The starting design is a 63-residue minibinder that lays two helices against a mostly helical surface of a DUF86 domain-containing protein from a Candidatus Lokiarchaeota archaeon. Nothing here was measured; structures and binding effects alike are computational predictions.

Target sequence: MEQRKRTYKIYIDNAISDLVNVLKSAQRTNKVFCRSEFFSRPEETASIEISMRLETILEEIIKSKNKLLTLDEDDLATLDVALNLYRIKLFHNYSENIDANILMRLYRVHLEIRYHLMDPKYKTMIPP

Starting binder sequence: MSRYELKLRYFRAVYRFLQSELDEVRDRSGERARRIRRELEVVMDSIRFVIRNLIGFREERER

On the binder's first helix, Y10 hydrogen-bonds to target N30, while V14 and F17 meet an aromatic patch formed by target F33, F38 and F39. The second helix runs from target H92 and F91, past I88 and N84, to L117. Each round mutates the incumbent, the best design so far, and mutation positions always refer to the binder.

Round 1 makes K to R at position 7 and V to A at position 42, with a neutral predicted influence on binding. The arginine keeps the lysine's contact with target D74 and forms salt bridges to it and to target E49. Position 42 only grazes the target before and after. The pair brings no net gain, and the starting design stays.

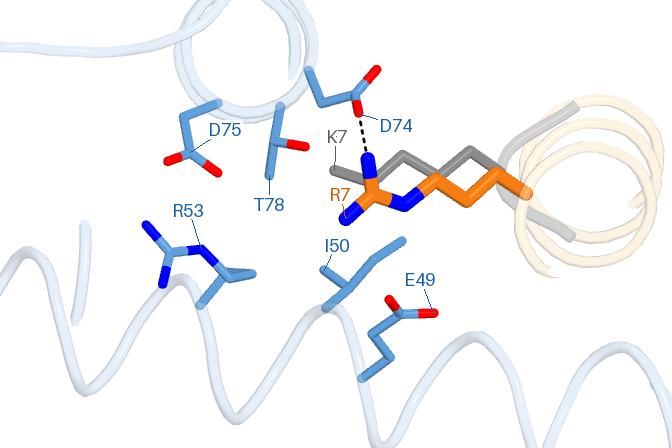
K to R at position 7, with the old side chain in gray, the new in orange, and target residues including E49 and D74 in blue. Throughout, dashed lines are the polar contacts of just the one model drawn; the discussion ignores those that don't recur across predictions.

In round 2, Y to F at position 4 leaves the binder no better or worse at holding the target, according to the prediction. Neither ring makes a lasting contact in this pose, so the hydroxyl probably has little to do. The mutation is not kept.

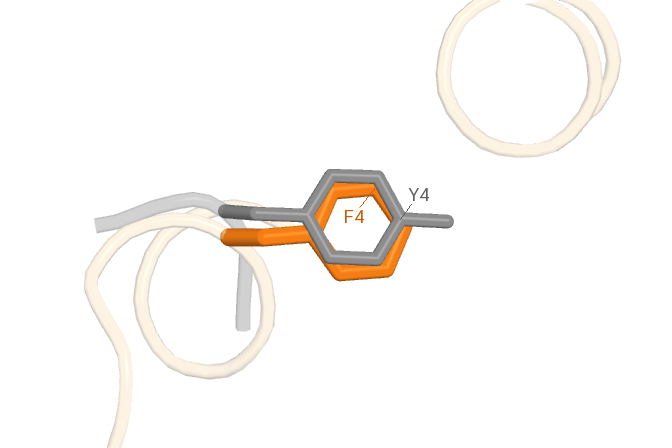
Y to F at position 4, with no target residue near enough to be drawn.

Round 3 tries E to P at position 39, which is beneficial as far as predicted binding goes. The salt bridge to target R87 disappears, but proline still touches target I88 and F91, and binder L40 now reaches I88 too. Proline usually strains a helix, so the gain may come from removing a charge beside these hydrophobic residues, or from a local adjustment of the backbone. This design becomes the incumbent.

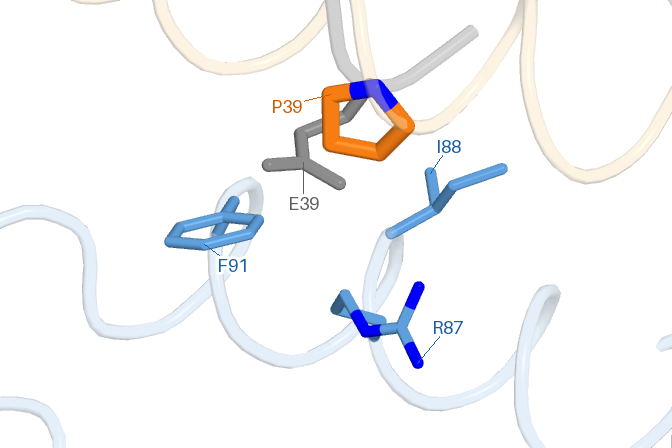
E to P at position 39, beside target R87, I88 and F91.

Round 4 pairs R to K at position 9 with R to Y at position 32, and is predicted to disfavor binding. Lysine stays against target P42 but loses the salt bridge to target E43; tyrosine touches target H92 without the arginine's hydrogen bond. Either lost polar interaction could be responsible, and both mutations are dropped.

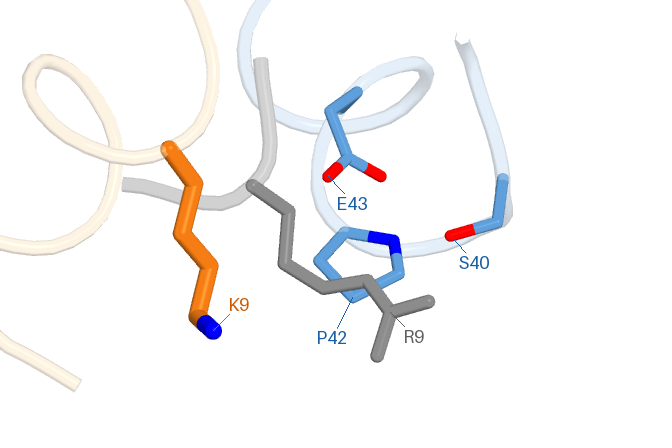
R to K at position 9, near target P42 and E43.

In round 5, Y to F at position 4 and P to Q at position 39 are predicted to make the binder better at holding the target. The pose shifts, and binder F4 now rests on target E73 and A77. Glutamine keeps the contacts with target I88 and F91 and adds a hydrogen bond to the I88 backbone, while remaining uncharged. The position 4 mutation was neutral alone, which suggests that the glutamine or the combination matters. Both are carried forward.

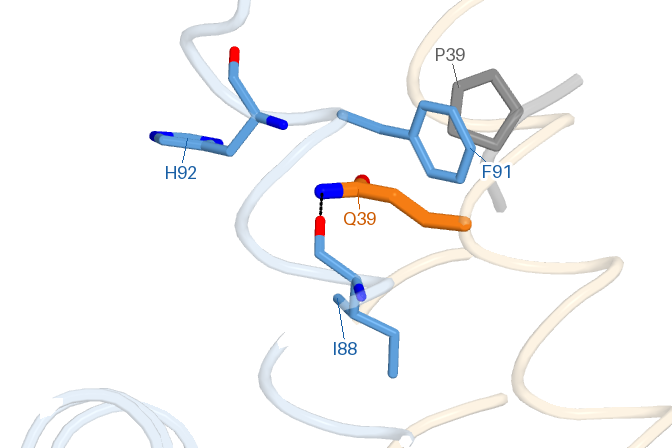
P to Q at position 39 near target I88, F91 and H92, with the old binder laid onto the new pose.

Round 6 combines K to Y at position 7 with S to A at position 46, and for predicted binding this is beneficial. Like the lysine, tyrosine touches target A77 and V81, but it also reaches target I50; a ring plausibly suits this nonpolar surface better than a charged chain. Alanine trades a hydrogen bond to target N84 for simple contact. The two effects cannot be separated, and both mutations enter the incumbent.

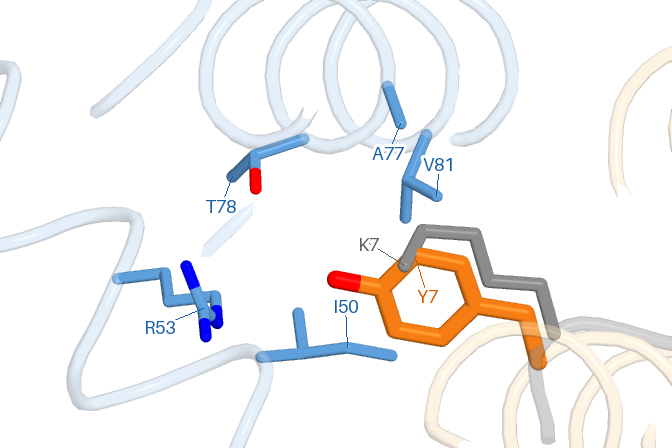
K to Y at position 7, among target I50, A77, T78 and V81.

Round 7 brings F to V at position 17, F to R at position 57 and E to A at position 60, with a neutral computed influence on binding. Valine keeps target F33 and F38 but loses S36. Where binder F57 lay against target D119 and P120, arginine forms a salt bridge to target E73 and a hydrogen bond to the L117 backbone. Position 60 has no steady partner either way. Gains and losses may cancel, and the incumbent stands.

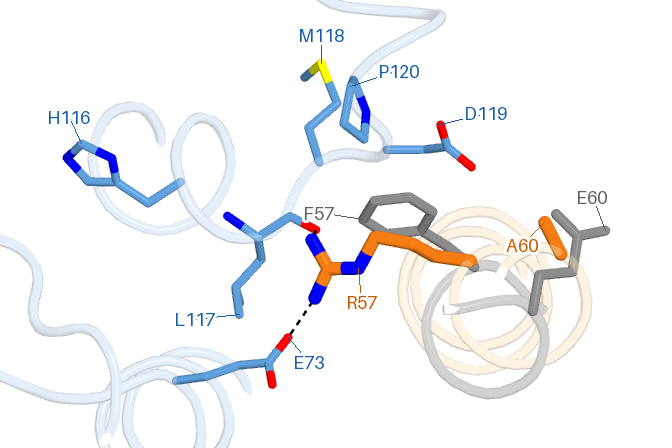
F to R at position 57 and E to A at position 60, with target E73, L117, D119 and P120.

In round 8, N to A at position 53, G to L at position 56 and R to Q at position 63 leave the predicted hold on the target about the same. Alanine gives up a hydrogen bond to the backbone of target D119 and most of the contact with target M118, which leucine picks up, perhaps in compensation. Position 63 stays off the interface. None is kept.

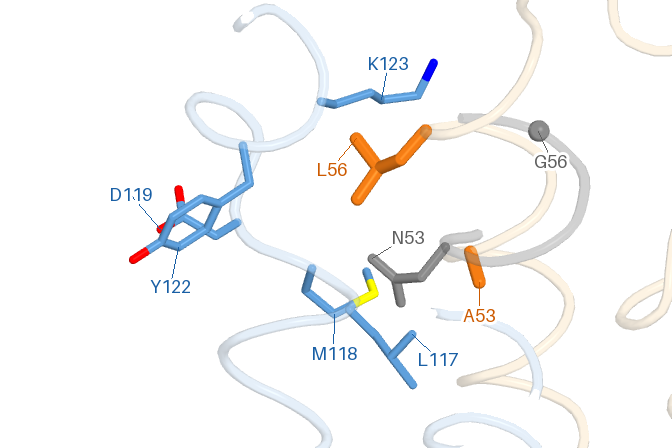
N to A at position 53 and G to L at position 56, near target M118 and D119.

Round 9 makes F to L at position 11, R to H at position 35 and F to W at position 57, a set predicted to be detrimental to binding. Binder F11 touched target V81 and N84, whereas leucine finds no lasting contact. Position 35 moves from target F91 to Y94, and tryptophan retains target D119 and P120. The missing ring at position 11 is a plausible cause, though not isolated. The incumbent remains.

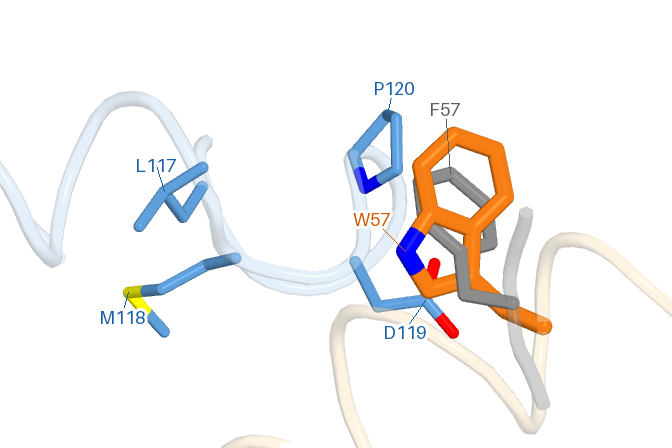
F to W at position 57, beside target D119 and P120.

Round 10 tests R to E at position 52, which is predicted to strongly disfavor binding. The arginine leaned on target Y122, but the variant cannot be placed reliably on the target, so there are no new contacts to interpret. Reversing the charge near acidic residues such as target D119 may be the problem, though that is conjecture. The arginine stays.

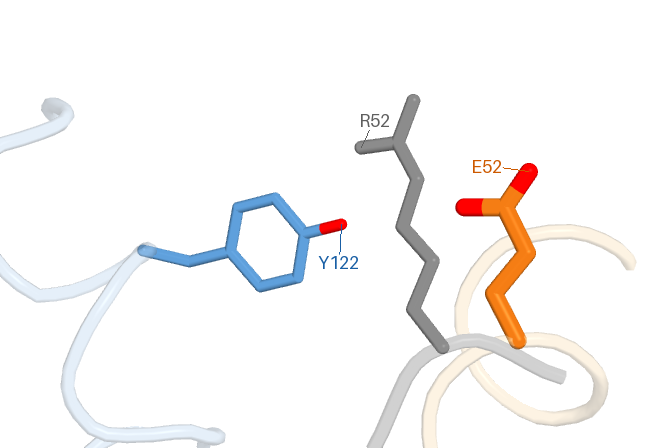
R to E at position 52 near target Y122, with the variant laid onto the earlier design's pose.

In round 11, F to V at position 17 and F to R at position 57 make the binder no better or worse at holding the target in the prediction. Valine again loses target S36, while arginine pairs with target E73 and hydrogen-bonds to the backbone of L117 and M118. The match with round 7 suggests that the mutation at position 60 mattered little there. The incumbent is unchanged.

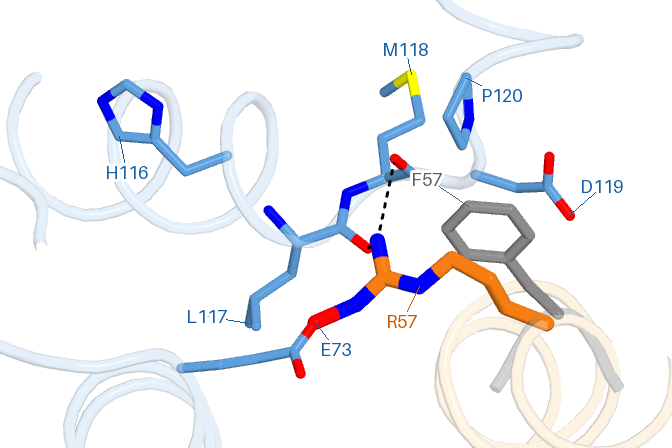
F to R at position 57, with target E73, L117 and M118.

Round 12 combines R to I at position 3, G to L at position 56 and F to R at position 57, and as far as computed binding goes the set is beneficial. Binder R3 had salt bridges to target E49 and D74 but sat close to the positive target R53. Isoleucine touches R53 and D74 without that repulsion. Leucine adds contact with target M118, and the new arginine again engages target E73 and the L117 backbone. The latter two mutations appeared in neutral sets, which hints at a role for position 3 without proving it. All three are carried forward.

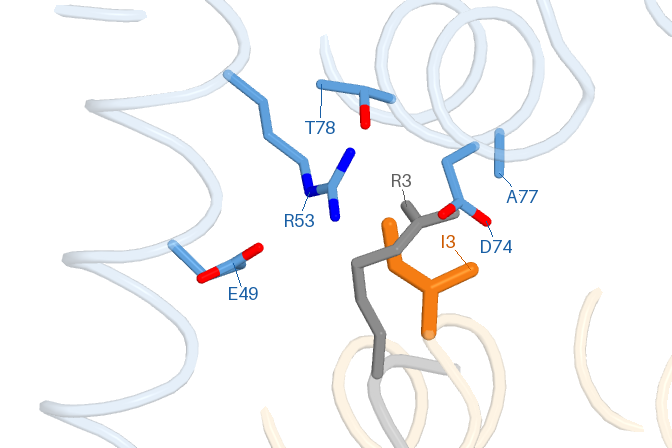
R to I at position 3, near target E49, R53 and D74.

Round 13 places F to N at position 11 and S to N at position 20 within the binding region, and is expected to disfavor binding. Position 20 still touches target F38, but position 11 loses target V81 and N84. As in round 9, a smaller residue fails to reach them, strengthening the inference that the phenylalanine matters. Neither mutation is kept.

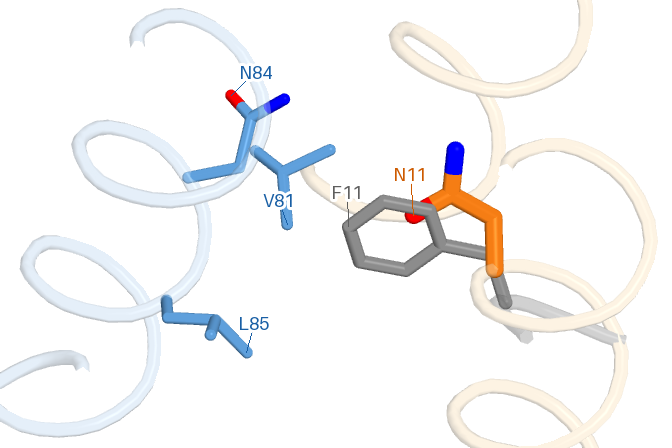
F to N at position 11, facing target V81, N84 and L85.

In round 14, V to I at position 42 and E to R at position 62 leave the predicted grip essentially unchanged. Isoleucine meets the same target residues as valine, N84, R87, I88 and F91, so its extra carbon finds no new partner. Position 62 has no lasting contact in either form. The incumbent stays.

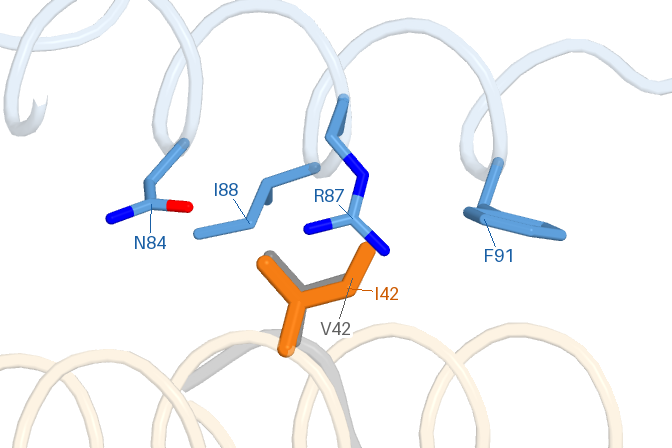
V to I at position 42, against target N84, R87, I88 and F91.

Round 15 tries L to F at position 6, V to I at position 14 and F to L at position 17, which together are detrimental to modelled binding. Each keeps its target partners: A46 and E49 for position 6, F33 and F39 for position 14, and F33, S36 and F38 for position 17. These contacts do not explain the decline, although farther away binder L56 loses target M118 and binder E60 loses target Y122. The set is dropped.

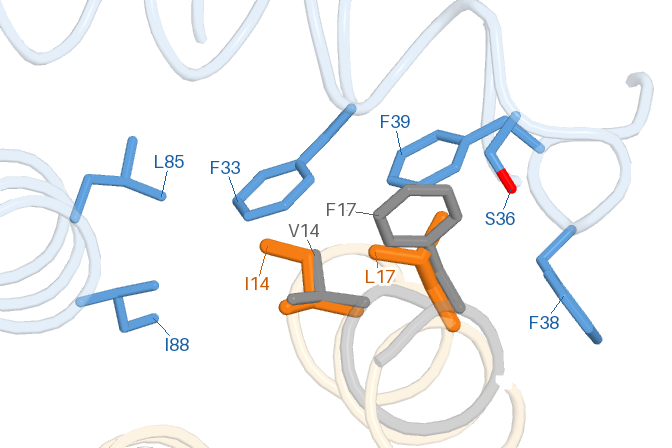
F to L at position 17 and V to I at position 14, beside target F33, S36, F38 and F39.

In round 16, E to D at position 31, R to L at position 38 and F to R at position 49 have a neutral predicted influence on binding. Position 31 only brushes target Y94 either way, and position 38 stays on target F91. Binder F49 covers target D80, R114, L117 and M118, whereas arginine keeps only R114 and brings a like charge close to it. The contacts do not explain why this costs nothing overall, though binder F4 picks up target L117. The incumbent stands.

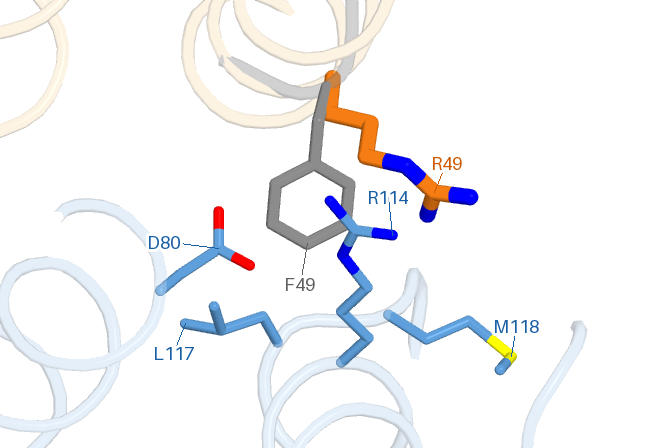
F to R at position 49, near target D80, R114, L117 and M118.

Round 17 makes A to K at position 13 and F to N at position 17, leaving the binder worse at holding the target, according to the prediction. Lysine keeps target F39 and E43 and adds a hydrogen bond to the backbone of target F38. Asparagine retains only F38, losing target F33 and S36. A small polar residue probably covers this aromatic patch poorly, though the lysine may share the blame. Neither is kept.

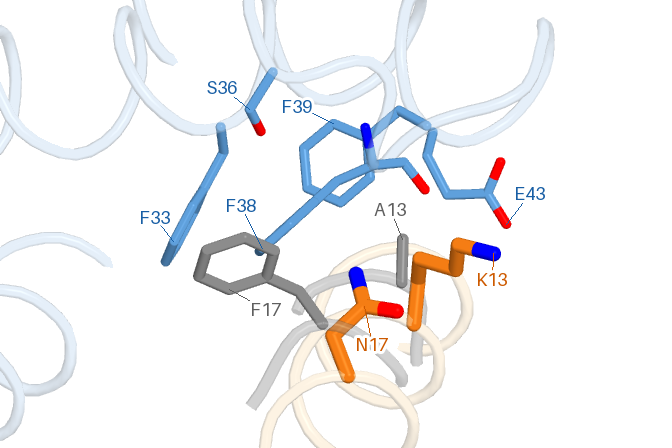
A to K at position 13 and F to N at position 17, beside target F33, S36, F38, F39 and E43.

The best design overall is the one from round 12, predicted to bind far better than the start and with a confidently modelled interface. Its mutations leave the binder with I3, F4, Y7, Q39, A46, L56 and R57.

Final binder sequence: MSIFELYLRYFRAVYRFLQSELDEVRDRSGERARRIRRQLEVVMDAIRFVIRNLILRREERER

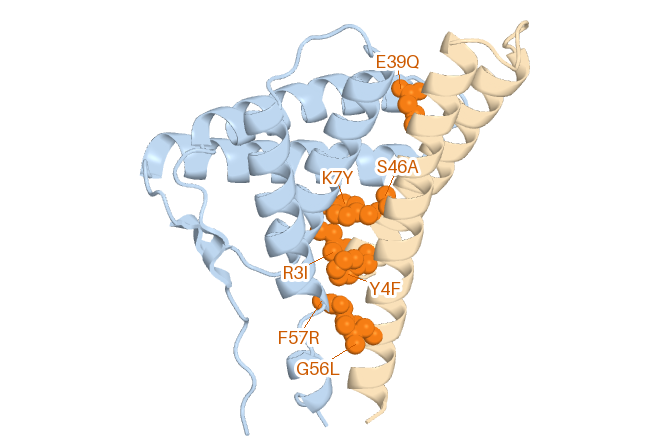
The whole final complex, with the target in pale blue, the binder in pale orange, and the side chains that differ from the start as orange spheres.

Against this target, the predictions favor a first helix with a largely aromatic and nonpolar face. Binder F4, Y7 and F11 cover the surface around target I50, A77 and V81, binder Y10 hydrogen-bonds to target N30, and binder V14 and F17 meet the phenylalanine patch. The best design also has an uncharged residue at position 3, beside target R53. On the second helix, the predictions favor an uncharged side chain at position 39 against target I88 and accept valine or isoleucine at position 42. Farther along, the favored design sets a leucine at position 56 on target M118 and an arginine at position 57 against target E73.

The clearest thing to avoid is glutamate in place of binder R52. With less certainty, because these mutations came in sets, the predictions also argue against shrinking binder F11, putting a small polar residue at position 17, and replacing the arginines at positions 9 and 32 together.